User: Which surface of the copper chaperone PCu(A)C from Betaproteobacteria does this 82-residue minibinder cover?

Target: MISIQRLKLCGLLFTLFCAGAAQAQTVTVRDAWIRGTVQGQSATGAFMELTAKAHARLVAASSPVAGVAEVHNMRMENGVMRMFPVAGIDIPAGRSVKLASGGYHVMLMQLQKPLNAGDKVPLSLTFELADKKRETVELSVEVRDVRGQPVKSHHGH

Starting binder: EPFDFKKAIELLDSMVEEQLEVARKSKGKKKKKAEEMIFFLQALIDQIKDAEKRNAPPEEVEKLKKKFKDMVRYYKKFVKNQ

This is the structural model for those sequences.
């Protein structure tokens, strides 16, 4: 008695479940840049766009180039400019939040040397998710010039 | 009076250069305050450049003009106390 069902069962059951549980990144970082500095400066800002699949909160930043990195905001209040650390920046699900000059940003302080236009700077961002888990995004961030312009290649004249 | 974007940027840039020199020559609190002022000035310069690039609507330009006047007033007071 030949069992055709054994051949079909073997073929159907060996579909490997290789749905890679690829680590789903909750937050995507785009257009990250750091303002370049000159000799004598010990602080600068990092700017970027954050998009989240699910609600996340930027709670920390670090870089080996800075002794201190903080999440900051700034605003004009009664003709006075104020800049201050915040506990975090909420990124609503499916939304983009810009960290731009004049608003929320990452402040890099206690710089040991100038950050020159065209440099690549390691930046680590820590996000707190709705379930209180933490997700870290590691970046290599381009330094722009002091005016916020990227370095561009030029051909000879 | 129309807002002169280029002239406003040039004035703010001159203030940045002035405070960069203060930061270079100073230590401690004076240096930190100068660097903070540089950050504020650069933030406003960025906003002015963005508004010019986008050809921002008049109501946005009027808000920006007010921010510029407030910054100039704030900077004069800041330098006097420095």
């Amino acid at each position: 008695m030949i069992s055709i069902q054994r051949l079909k069962l073997c073929g159907l059951l060996f579909t490997l479940f290789c749905a890679g549980a690829a680590q789903a990144q909750t937050v995507t970082v785009r257009d990250a840049w750091i303002r370049g500095t000159v000799q004598g400066q010990s602080a600068t800002g990092a700017f970027m766009e954050l998009t989240a699949k699910a609600h996340a909160r930027l709670v920390a930043a670090s870089s080996p180039v800075a002794g201190v990195a903080e999440v900051h905001n700034m605003r004009m209040e009664n003709g006075v400019m104020r800049m201050f650390p915040v506990a975090g920046i909420d990124i609503p699900a499916g939304r983009s939040v810009k960290l731009a000059s004049g608003g929320y940003h990452v402040m890099l302080m206690q710089l040991q040397k100038p950050l020159n236009a065209g440099d690549k700077v390691p930046l680590s961002l820590t996000f707190e998710l709705a379930d209180k888990k933490r997700e870290t995004v590691e970046l290599s961030v381009e330094v722009r010039d002091v005016r916020g312009q990227p370095v561009k290649s030029h051909h000879g004249h | 009076e129309p807002f002169d974007f280029k002239k406003a940027i040039e004035l703010l840039d001159s203030m940045v250069e002035e405070q960069l020199e203060v930061a270079r020559k100073s230590k401690g609190k004076k240096k930190k305050k100068a660097e903070e002022m540089i950050f504020f000035l650069q933030a406003l310069i960025d906003q002015i450049k963005d508004a010019e690039k986008r050809n921002a609507p008049p109501e946005e330009v009027e808000k920006l003009k007010k921010k510029f006047k407030d910054m100039v007033r704030y900077y004069k007071k800041f330098v006097k106390n420095q």

Advisor: It covers a methionine-rich face of strands and the loops around it. From binder helix 2, F39 and F40 settle into a patch that includes target F47, M74, M81, M83 and M107, while E35 hydrogen-bonds to target S42 and D46 pairs with target R35. Helix 1 reaches target Q41 and R147, and helix 3 lies along target V80 and M81. Every structure and binding verdict here comes from computation, not measurement.

User: With that design as the baseline, what does E35I+F40M+I48V do?

Advisor: This variant is predicted to bind much worse. In helix 2, isoleucine 35 meets target Q41 but loses glutamate's hydrogen bonds to target S42. Methionine 40 keeps the neighboring target methionines but loses target R82, and position 48 has no steady target contact either way. The mutations come together, so none can take the blame alone.

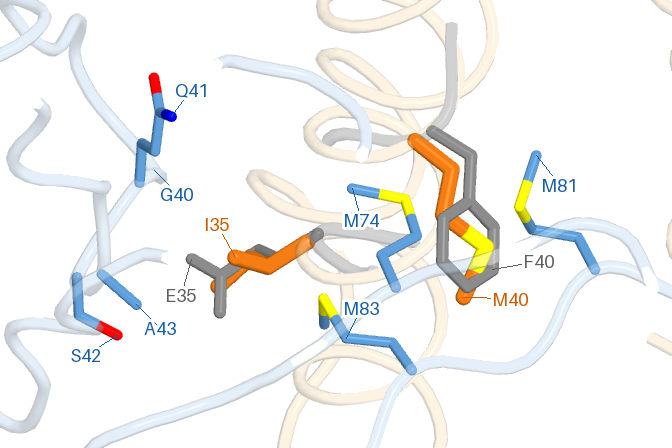
F40M and E35I with target S42, M74, M81 and M83, showing old side chains in gray, new ones in orange and target residues in blue. Here and below, any dashes link polar atoms that lie close in one sampled model; the text follows the consensus of the predictions, so the two can differ.

User: What about E35Y+A43N+K67L?

Advisor: It is predicted to bind worse. Tyrosine 35 trades the bonds to target S42 for one to the target Q39 backbone, and binder K31 loses its bond to the target G40 backbone. Asparagine 43 keeps alanine's neighbors, and leucine 67 in helix 3 leans on target M76. The new contacts apparently do not repay the losses.

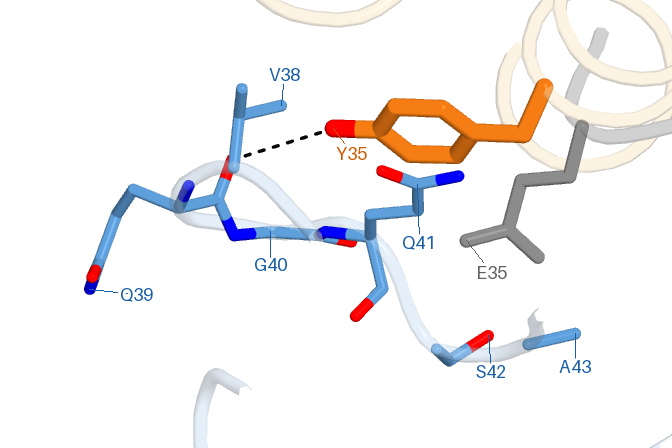
E35Y beside target V38, Q39, G40, Q41 and S42.

User: And R24K, in helix 1?

Advisor: Predicted binding is about the same. The arginine has no lasting target contact and the lysine only grazes target Q39, so the baseline stays.

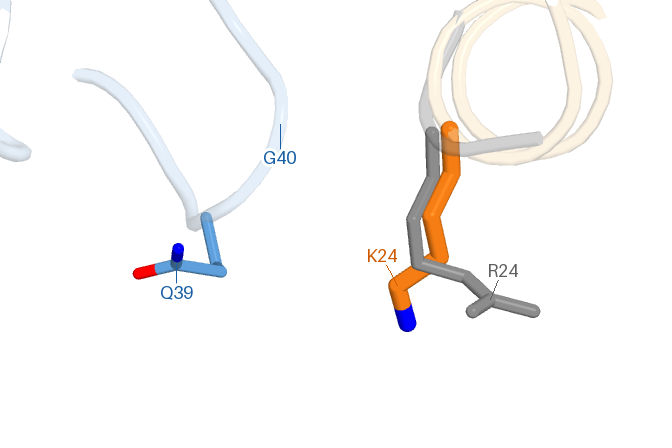
R24K with target Q39 and G40.

User: How does Q42R fare?

Advisor: The prediction hardly moves. Arginine still lies against target R35 but gives up glutamine's hydrogen bonds to it and to the target V146 backbone, suggesting that those bonds contribute little.

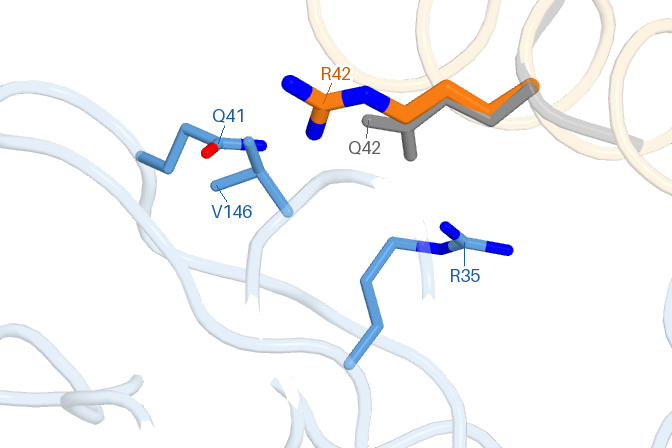
Q42R with target R35, Q41 and V146.

User: What happens with E35H?

Advisor: The design is predicted to bind worse. Histidine rests on target Q41 instead of bonding to S42, and binder K31, L20 and F40 each lose a contact. A new salt bridge from binder D50 to target K98 may be offset by the like charge of binder R54 nearby.

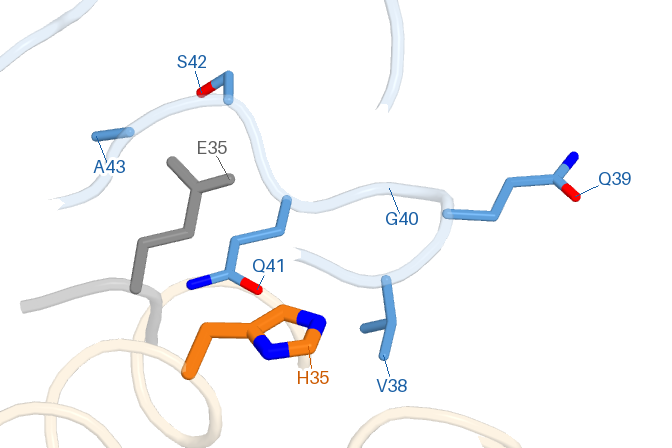
E35H with target G40, Q41 and S42.

User: And D70E, in helix 3?

Advisor: It is predicted to bind about as well as the baseline. The longer acid lies against target M76, which aspartate only brushes, but the added contact brings no evident benefit.

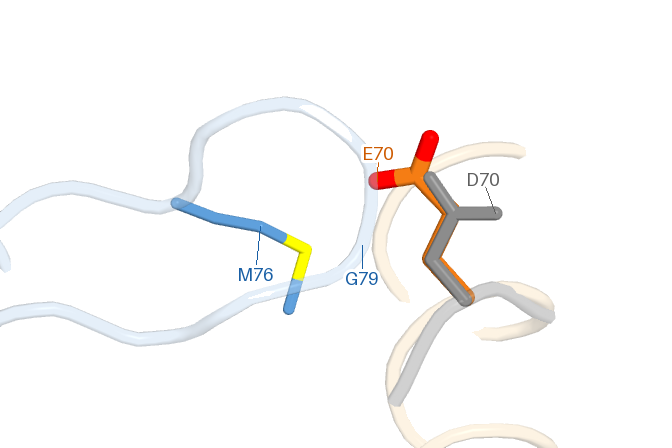
D70E with target M76 and G79.

User: What does E35V do?

Advisor: This variant is predicted to bind far worse. Valine touches target Q41, but its short, nonpolar side chain cannot accept hydrogen bonds from target S42, and binder K31 again lets go of target G40. Losing both polar links to the loop is a plausible cause.

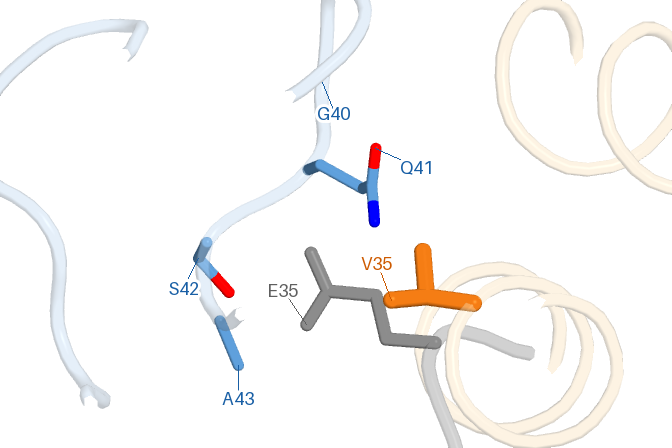
E35V with target G40, Q41, S42 and A43.

User: How about A23K?

Advisor: It is predicted to bind much worse. This helix 1 alanine just skims target G40, whereas lysine reaches target Q41, and the bond from binder K31 to target G40 disappears. A long side chain may crowd the loop here.

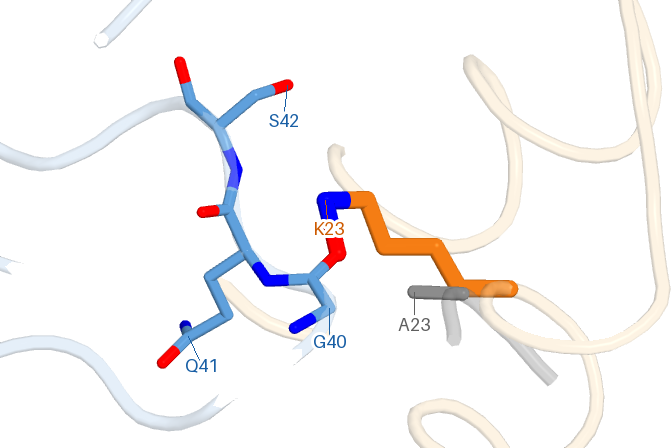
A23K with target G40, Q41 and S42.

User: And Y74Q?

Advisor: This one is predicted to bind better and becomes the baseline. In helix 3, tyrosine contacts target V80, while glutamine also reaches target M81 and hydrogen-bonds to its backbone. An amide suits an available strand backbone, and it may help seat the helix, since binder K67 now rests on target M76 and binder D70 on target G79. Binder Q42 loses its hydrogen bond to target R35.

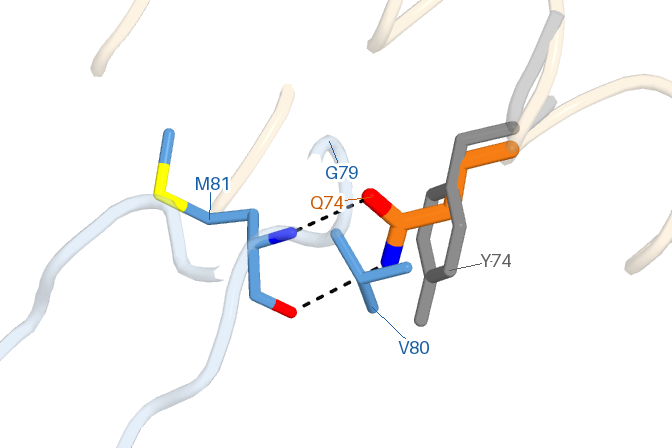
Y74Q with target G79, V80 and M81.

User: What does K67Y do on that baseline?

Advisor: Predicted binding is essentially unchanged. Lysine's hydrocarbon stem and tyrosine's ring seem to serve equally well against target M76, and lysine stays.

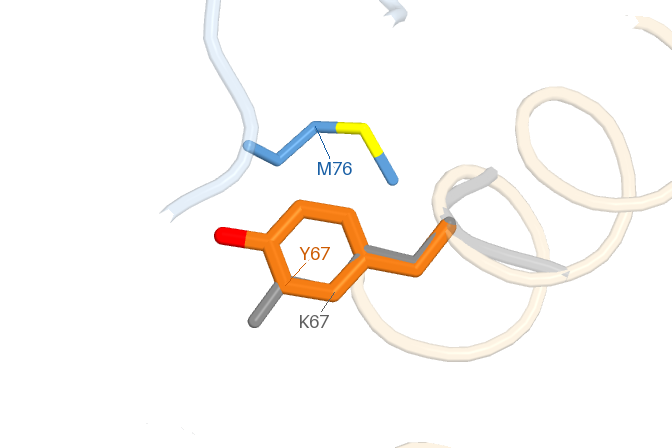
K67Y with target M76.

User: What about E35I+K49L+K67D?

Advisor: It is predicted to bind about the same and is not carried forward. Isoleucine 35 loses the hydrogen bonds but touches target Q41 and S42. Leucine 49 drops a faint contact with target R147, and aspartate 67 still meets target M76. The bonds to target S42 are thus dispensable in this setting. The other mutations or binder Q74 may compensate, but the contacts do not show how.

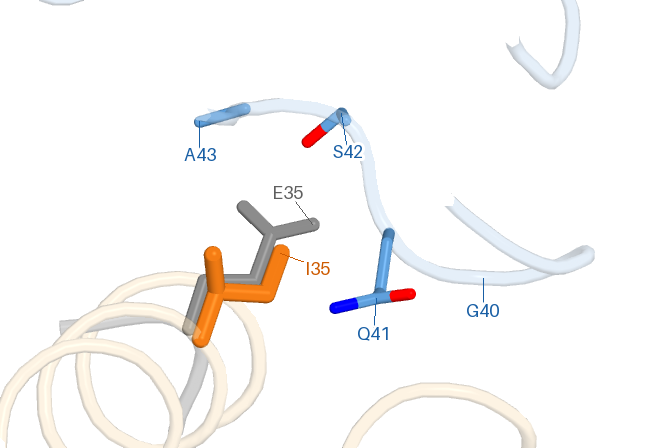
E35I with target G40, Q41, S42 and A43.

User: And Q42N?

Advisor: The prediction stays level. The shorter amide lies against target R35 just as glutamine does, which fits a tolerant position.

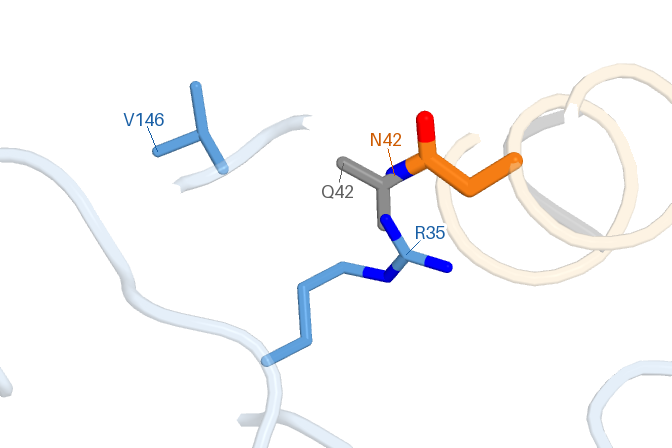
Q42N with target R35 and V146.

User: How does A43N+D70S+Q74Y fare?

Advisor: It is predicted to bind much worse. Restoring tyrosine 74 removes the bond to the target M81 backbone. Serine 70 loses target G79 and nearly leaves M76, which binder K67 also releases. Asparagine 43 keeps target M74 and S101. A looser helix 3 is a likely contributor, though the effects cannot be separated.

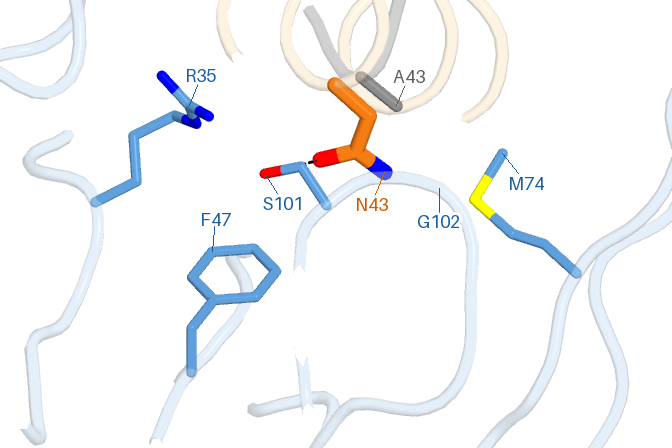
A43N with target F47, M74, S101 and G102.

User: What happens with L20F+Q42T+Q74L?

Advisor: The variant is predicted to bind worse. Phenylalanine 20 adds target V146 to leucine's contacts, and threonine 42 stays against target R35. Leucine 74 touches target M81 but cannot bond to its backbone and loses V80, while binder K67 slips off target M76. This is consistent with a useful amide at binder position 74, without isolating it.

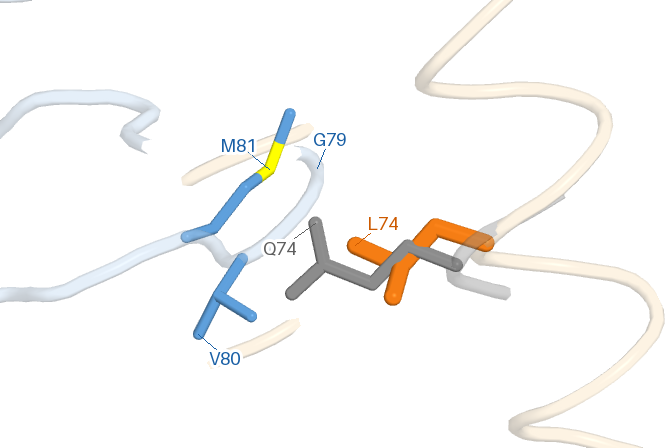
Q74L with target G79, V80 and M81.

User: And A23L+E35F+Q47N?

Advisor: That combination is predicted to bind far worse. Leucine 23 reaches target Q41, as lysine does there. Phenylalanine 35 abandons target S42 for A43, T44 and M107, and asparagine 47 loses glancing contacts with target S101 and G102. Extra bulk beside the loop and lost hydrogen bonds may both matter.

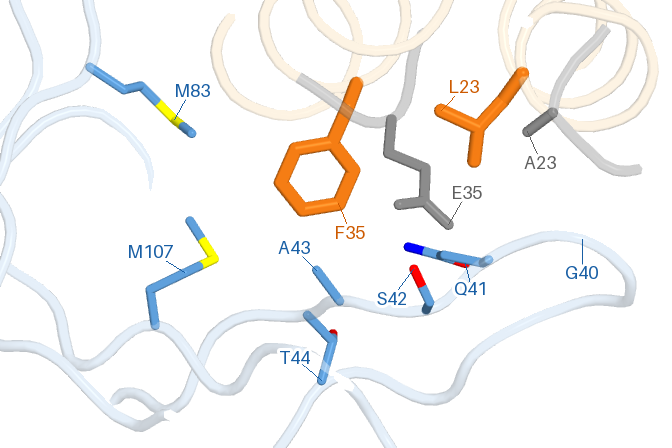
E35F and A23L with target Q41, S42, A43, T44 and M107.

User: What does F40Y do?

Advisor: It leaves predicted binding about where it is, so phenylalanine stays. The ring keeps target M74, M81, R82 and M83, and tyrosine adds a hydrogen bond to the target M83 backbone. That bond may only repay the cost of taking a hydroxyl out of water.

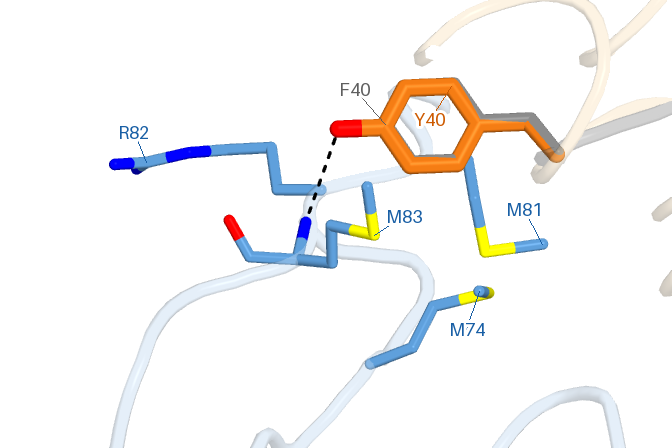
F40Y with target M74, M81, R82 and M83.

User: How about L20Y+A43S+K67M?

Advisor: It is predicted to bind better and becomes the baseline. Tyrosine 20 keeps target V38 but loses Q41, serine 43 keeps target M74 and S101, and methionine 67 takes lysine's place against target M76. Binder F39 loses a contact with target G45. An uncharged, flexible side chain may suit target M76, but the contacts do not explain the gain, and no single mutation can claim it.

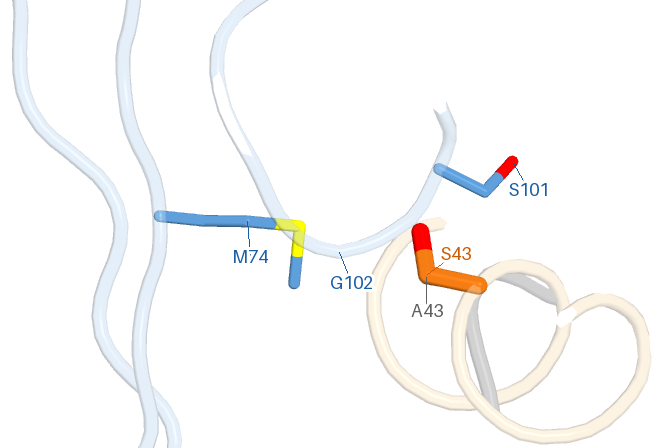
A43S with target M74, S101 and G102.

User: Which design is best overall?

Advisor: The one carrying L20Y+A43S+K67M+Y74Q, which is predicted to bind much better than the start and has a confidently modelled interface.

Final binder: EPFDFKKAIELLDSMVEEQYEVARKSKGKKKKKAEEMIFFLQSLIDQIKDAEKRNAPPEEVEKLKKMFKDMVRQYKKFVKNQ

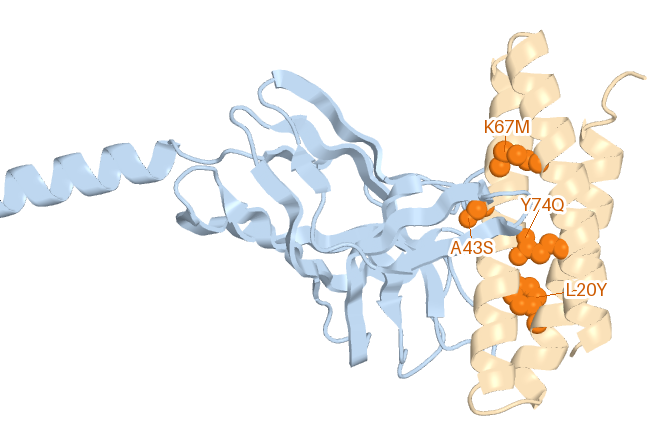
The final complex, with the target in pale blue, the binder in pale orange and the side chains that differ from the start as orange spheres.

User: What does this target want from a binder?

Advisor: The predictions favor an aromatic center with polar links around it. Binder F39 and F40 cover the methionine-rich face, with tyrosine tolerated at 40. Binder D13 and D46 form salt bridges with target R147 and R35, respectively. The case for binder D13, F39 and D46 rests on modelled contacts alone, since no variant changes them.

At the edges, the predictions favor glutamine at binder position 74, bonded to the target M81 backbone, and binder E35 and K31 holding target S42 and G40. They also favor tyrosine 20, serine 43 and methionine 67 as a set, while binder positions 24, 42 and 67 appear tolerant.

On the binder, they argue against enlarging A23 or putting tyrosine or leucine at 74. Asparagine at 43 is suspect, though it appears only in combinations. Replacing E35 with a hydrophobic or aromatic side chain is also best avoided, as all but one such variant is predicted to bind worse.